# A nanobody against ribonuclease P protein

The target was the ribonuclease P protein component from an unclassified Parcubacteria group organism.

Target sequence: MLPTRSRLTGRTASFVAKRGRSIGGAILRIKWAPARGPLSRATVVAGLTVSKSAVVRNRLKRQCREALRPLLARISPPINLMVFITKAAIGKSFFELKSELEQLLKKARLI

Starting nanobody, numbered sequentially along the chain: EVQLVESGGGLVQAGGSLRLSCVASGISLENGWTAWYRQPPGNERDWVATIFDGDTNYADSVKGRFTVSRDNAKNTLYLQMNSLEPEDTATYYCWDYENDIWGQGTLVTVSS

Here is the predicted structure of the unmutated complex.
Amino acid sequence: MLPTRSRLTGRTASFVAKRGRSIGGAILRIKWAPARGPLSRATVVAGLTVSKSAVVRNRLKRQCREALRPLLARISPPINLMVFITKAAIGKSFFELKSELEQLLKKARLI
Amino acid sequence: EVQLVESGGGLVQAGGSLRLSCVASGISLENGWTAWYRQPPGNERDWVATIFDGDTNYADSVKGRFTVSRDNAKNTLYLQMNSLEPEDTATYYCWDYENDIWGQGTLVTVSS
């Protein structure tokens, strides 16, 4: 689970979703914008199109947050980040999720 | 050709001030995403400050002492550095996110 100070919420998340830069991969999409504070903040989103089961969505979000946790410290400059889980993420391992997150962040030149 | 050129570095005593400049050519800095980084001797580059569409953000180590600003008419980004400490000794770089362009750097040395 991401620390409270690393969580992205509210109007800031809405701004990133609508106005942020965006890169997609096979199983995830990231959107991001510059942070207003010295720390990067993030949220992970899994909508009903990923699965109608809340249990499945919450498990995927938890796995993705754990994959993201060690990567957040490496991000520079500080950003507000949204990670969108796609249906293709169902059945993927923790390491597959982390690998794609790392790859997307490198393509965005954030790590 | 897109270039960023830093200037204004030098030797200063602790407690002193310097203003760094970053002049851009080939791109406009107005409403852009640009940042200052610094690289202390023997270390990696550290983020210092960001300016994005008028909003500013600072690393905790410089907040309250450093101010980033932009002069759109001169297409120049500034870093005003006050209350300098020996730990601020570094080569300072400006960076434009969209074009992934760095300047050559300007050395700031703060003596005790």

All structures and outcomes here came from computation, and none was measured experimentally.

## 1. Position 52

If we changed F to M at position 52, the starting design was predicted to remain by far the better binder. In the nanobody's CDR2 loop, F52 had packed against target P34. With methionine, no reliable complex emerged, suggesting that a flexible chain was a poor substitute for a flat ring against proline.

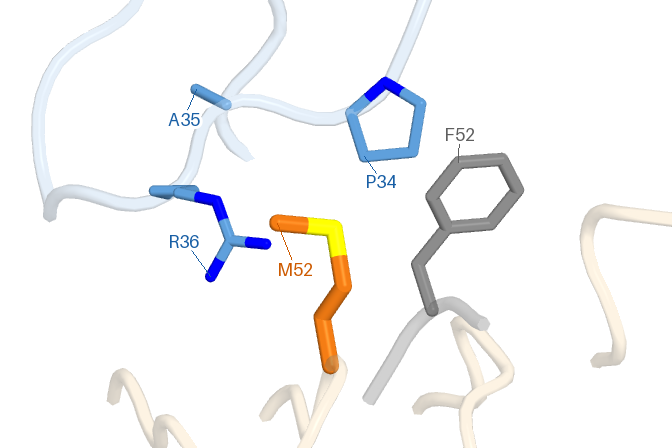
F to M at position 52 near target P34, A35 and R36, with the old side chain gray, the new one orange and target residues blue. Dashes in these pictures mark polar contacts in a single prediction; the text goes by what most predictions agree on, which may be fewer bonds.

## 2. Position 100

Next came D to N at position 100, in CDR3, which outperformed the starting design in predicted binding. Aspartate had packed against target R109 and formed a salt bridge with it. Neutral asparagine kept only the packing, so the contacts did not explain the gain. We carried N100 forward.

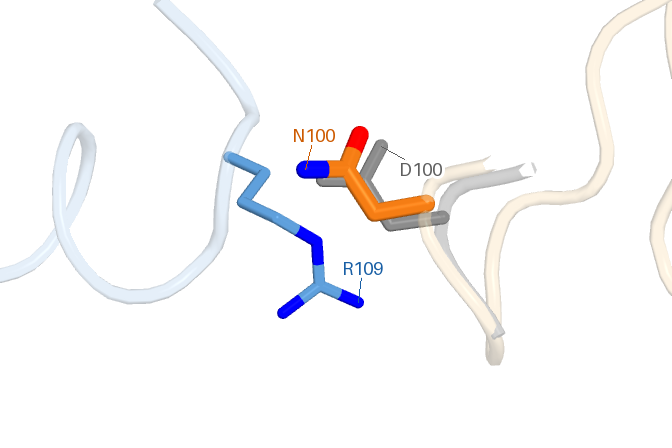
D to N at position 100, beside target R109.

## 3. Position 33

The binder bearing W to F at position 33 was predicted to stick far worse than the best design so far. This CDR1 tryptophan had spanned target R21, W32, P34, P77 and I79. The smaller ring reached only the prolines, probably leaving the patch underfilled, and framework W47 lost touch with target P38.

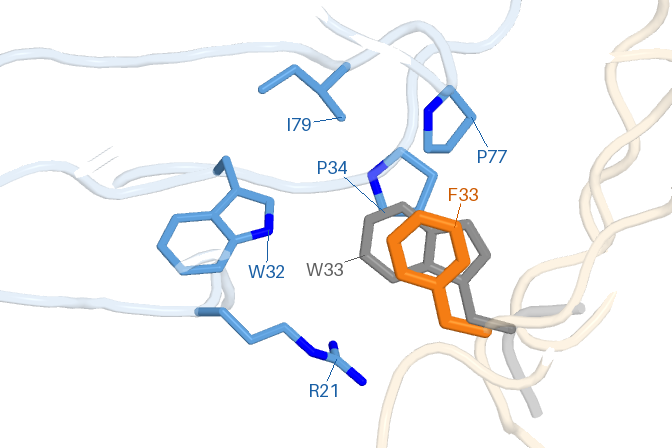
W to F at position 33, with target R21, W32, P34, P77 and I79.

## 4. Position 52

The thing to know about F to V at position 52 was that it greatly weakened the predicted interaction. No dependable binding arrangement was found. Valine is hydrophobic but short and branched, and, like methionine, it presumably could not replace the ring's face against target P34.

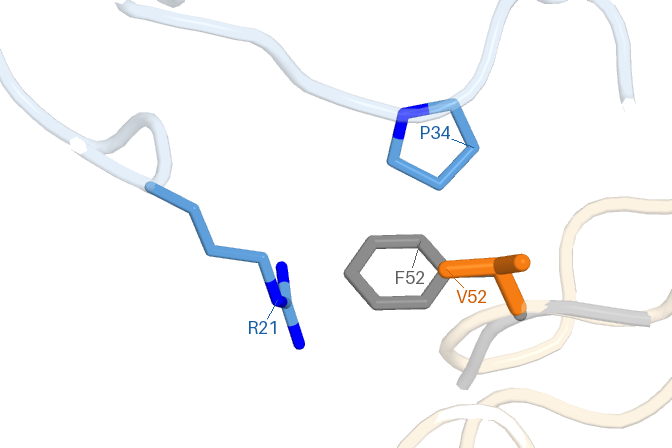
F to V at position 52, laid onto the earlier design's pose near target R21 and P34.

## 5. Positions 33, 55 and 97

If we combined W to F at position 33, D to I at position 55 and Y to Q at position 97, the best design so far was outperformed in predicted binding. This time F33 covered target W32, A33, P34, P77 and I79. In CDR2, I55 traded aspartate's salt bridge with target R36 for hydrophobic packing on F15 and P34. In CDR3, Q97 kept tyrosine's packing on target W32 and its hydrogen bonds to W32 and the A108 backbone, but dropped the bond to R109.

Binder T50, F52 and N57 gained contacts with target P34, A33 and A35 respectively, while W47 lost P38. Perhaps CDR2 had settled more closely. No single change could take the credit, but notice that F33, so damaging alone, worked in this company. We kept all three.

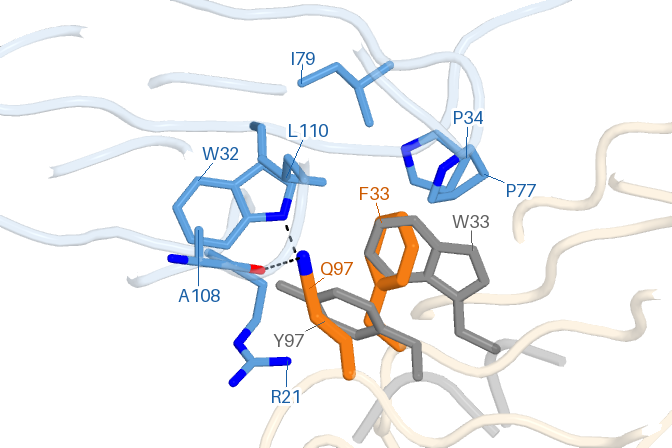
W to F at position 33 and Y to Q at position 97, with target residues including W32, P34, P77 and A108.

## 6. Positions 52, 53 and 57

Here we had F to Y at position 52, D to E at position 53 and N to L at position 57, which together fell far below the best design so far in predicted binding. F52 had been lying against target G20, R21, A33 and P34, and D53 had paired with R19. N57 had hydrogen-bonded to the target backbone at A35 and G37, which leucine's side chain cannot do. With no convincing complex, the blame could not be divided.

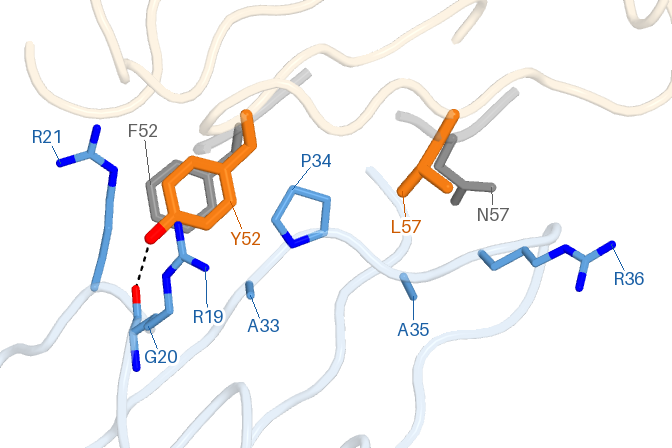
F to Y at position 52 and N to L at position 57, near target R19 to R21 and A33 to R36.

## 7. Positions 50, 57 and 100

The binder bearing T to D at position 50, N to T at position 57 and N to T at position 100 was expected to stick far worse than the best design so far. Its placement was uncertain. Aspartate put a charge where T50 had packed on target P34, and threonine may have been too short for N57's backbone bonds or N100's contact with target R109.

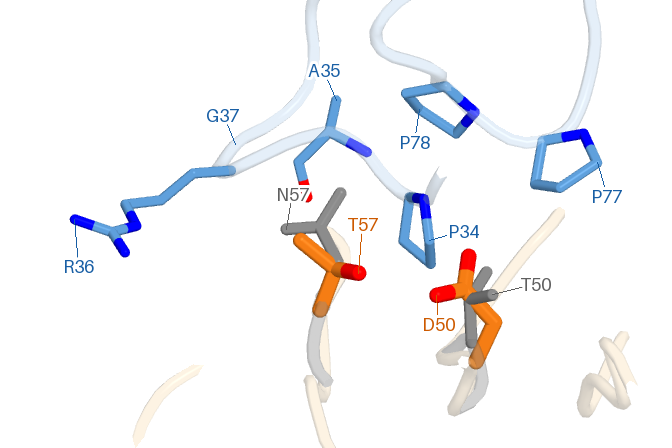
T to D at position 50 and N to T at position 57, laid onto the earlier design's pose near target P34 to G37.

## 8. Positions 50, 57 and 97

Taken together, T to N at position 50, N to S at position 57 and Q to N at position 97 sharply weakened the predicted interaction. No trustworthy complex formed. All three stayed polar, but hydrogen bonds need reach, and shortening residues 57 and 97 may have broken those to the target's A35, G37, W32 and A108.

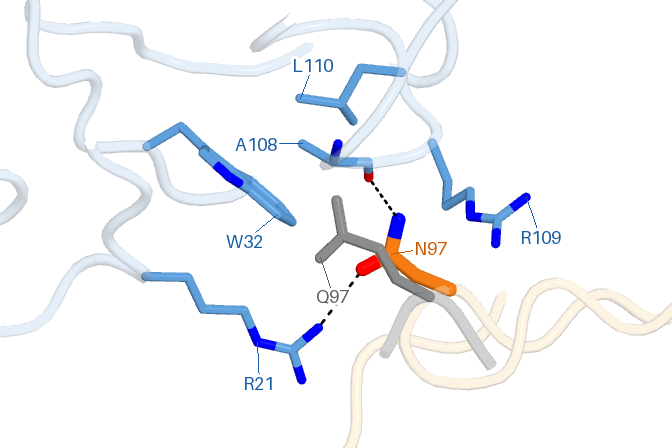
Q to N at position 97, with target R21, W32, A108, R109 and L110.

## 9. Positions 50, 52 and 97

If we made T to M at position 50, F to W at position 52 and Q to E at position 97, the best design so far remained much the stronger predicted binder. The variant could not be placed reliably. Two larger side chains may have crowded target P34, and glutamate lacks the amide that probably donated Q97's hydrogen bond to the target's A108 backbone.

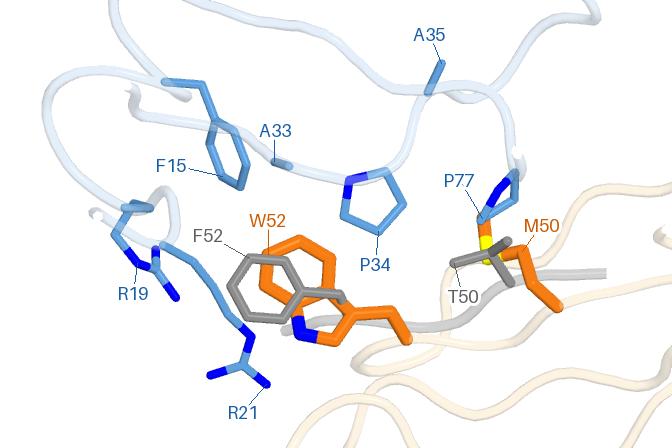
T to M at position 50 and F to W at position 52, with target residues including R21, A33 and P34.

## 10. Positions 33, 34 and 55

Then came F to W at position 33, T to M at position 34 and I to F at position 55, which badly underperformed the best design so far in modelled binding. No credible complex appeared. Binder T34 had made no lasting target contact, whereas F33 and I55 had both packed on target P34. Tryptophan had worked earlier, but the enlarged residues may not have fitted together.

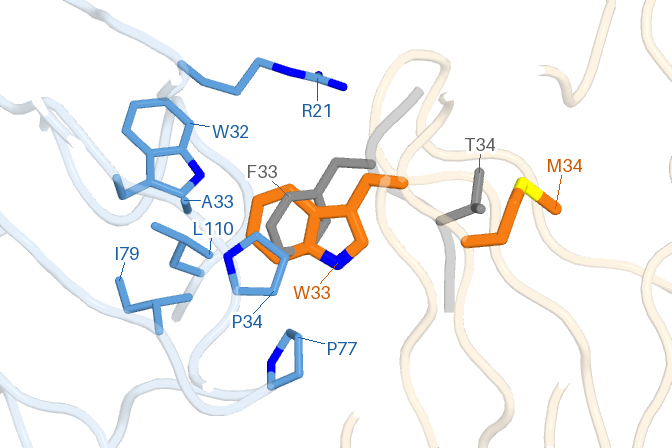
F to W at position 33 and T to M at position 34, near target W32, A33, P34 and P77.

## 11. Position 30

The binder bearing E to S at position 30 was predicted to stick about as well as the best design so far. Neither side chain at this CDR1 position touched the target consistently. Binder E98 lost its salt bridge to target R21, apparently at little cost. We stayed with E30.

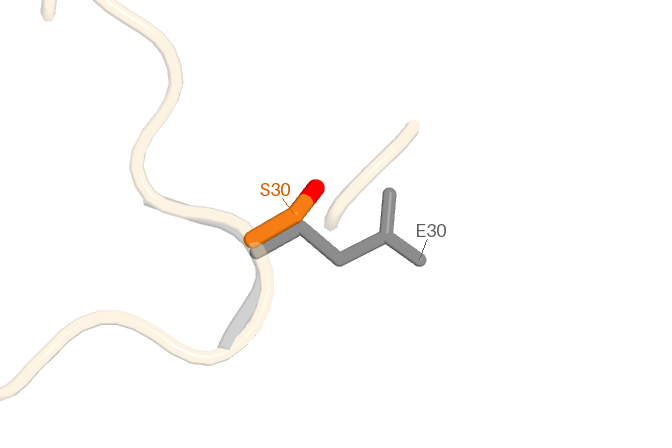
E to S at position 30, with no target residue close enough to be drawn.

## 12. Position 55

The thing to know about I to F at position 55 was that, even alone, it severely weakened the predicted interaction. Isoleucine had fitted against target F15 and P34, whereas phenylalanine gave no reliable complex. The ring was probably too bulky, and might by itself account for variant 10.

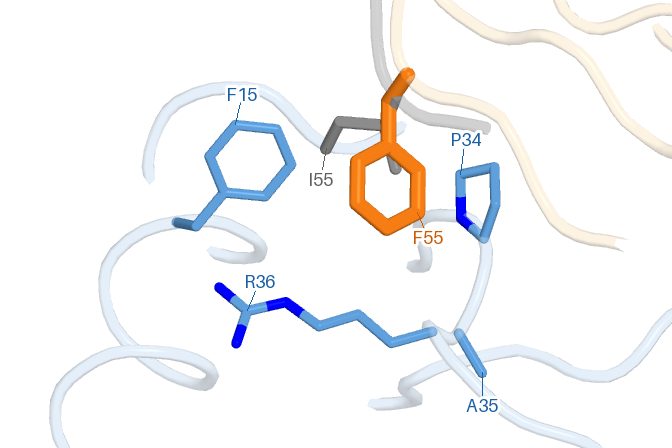
I to F at position 55, with target F15, P34, A35 and R36.

## 13. Positions 33, 52 and 98

If we introduced F to S at position 33, F to W at position 52 and E to G at position 98, the best design so far stayed far ahead in predicted binding. The variant found no convincing fit. Serine removed a ring from the target's hydrophobic patch, tryptophan added bulk beside P34, and glycine gave up the packing and salt bridge with R21. Any of these could have contributed.

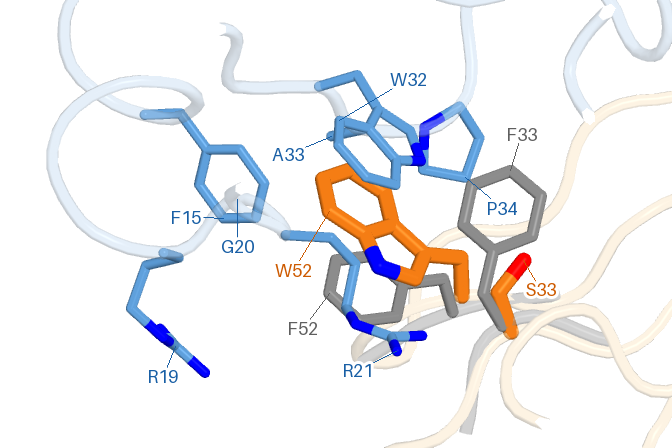
F to S at position 33 and F to W at position 52, laid onto the earlier design's pose near target R21, W32, A33 and P34.

## 14. Position 32

Here was G to A at position 32, which outperformed the best design so far in predicted binding. Glycine had made no stable contact, and alanine only grazed target R21. Neighbouring binder F33, however, gained packing on R21, while Q97 lost its hydrogen bond to target W32. Alanine may have helped by stiffening CDR1. We carried it forward.

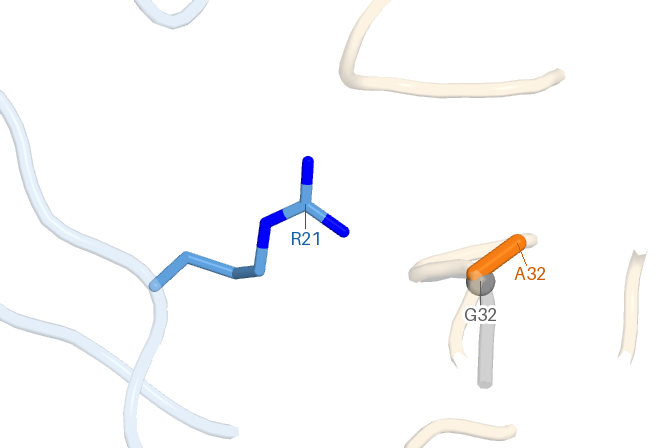
G to A at position 32, beside target R21.

## 15. Position 97

The binder bearing Q to L at position 97 was predicted to stick worse than the best design so far. Glutamine had packed on target W32 and hydrogen-bonded to the A108 backbone. Leucine merely brushed W32, A108, R109 and L110, and binder F33 lost its contact with R21. The site seemed to need a well-placed hydrogen-bond donor.

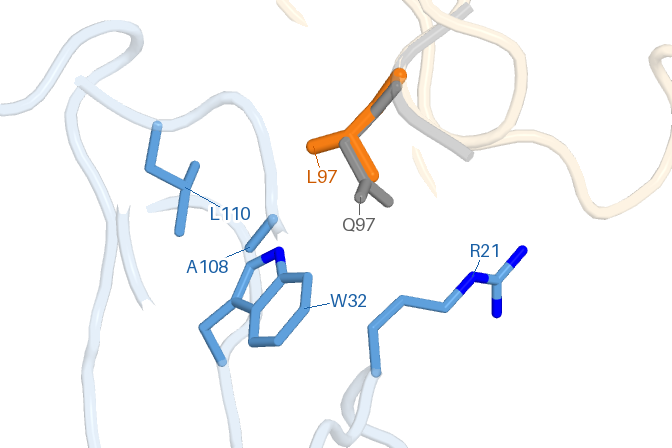
Q to L at position 97, with target R21, W32, A108 and L110.

## 16. Positions 55, 95 and 100

Together, I to Y at position 55, W to I at position 95 and N to S at position 100 greatly weakened the predicted interaction. No dependable complex resulted. Tyrosine again put a ring beside target F15 and P34. The smaller CDR3 residues may also have given up W95's packing on target P77 and R109, and N100's on R109.

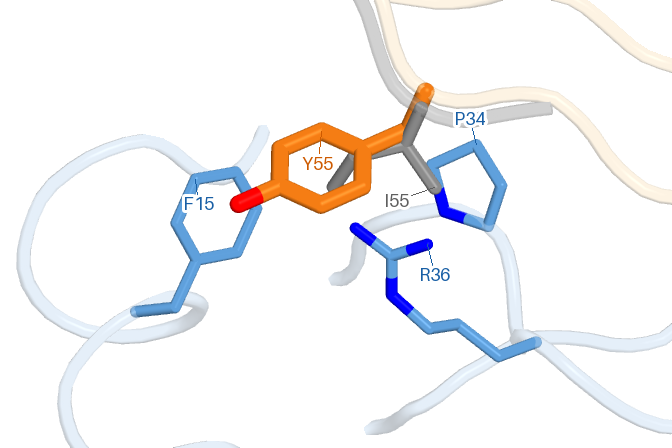
I to Y at position 55, with target F15, P34 and R36.

## What the predictions favored

The best design overall was variant 14, carrying A32, F33, I55, Q97 and N100. It had a confidently modelled interface and was predicted to bind far better than the start.

Final sequence: EVQLVESGGGLVQAGGSLRLSCVASGISLENAFTAWYRQPPGNERDWVATIFDGITNYADSVKGRFTVSRDNAKNTLYLQMNSLEPEDTATYYCWDQENNIWGQGTLVTVSS

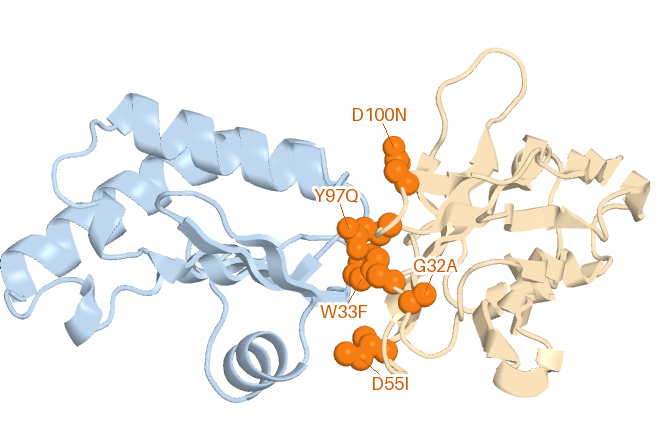
The final complex, with the target pale blue, the binder pale orange and the side chains that differ from the start as orange spheres.

So what did this target want? The predictions favored closely fitted hydrophobic packing around its P34: phenylalanine at binder position 52, isoleucine at 55, the small T50, and an aromatic ring at 33, where phenylalanine worked only alongside other changes. Alanine was preferred to glycine at 32, and binder W47 and W95 covered target P77.

Around that core, the favored design placed polar groups with the right reach: binder N57 to the target backbone at A35 and G37, Q97 to that of A108, and Y37 to S76. Binder D53 and E98 paired with target R19 and R21, yet neutral asparagine was preferred at 100, so not every arginine called for an acid.

The predictions argued against losing the ring at 52, adding one at 55, or putting leucine at 97. Replacements at 50, 53, 57, 95 and 98 fared badly only in combinations, so their individual effects remained unknown.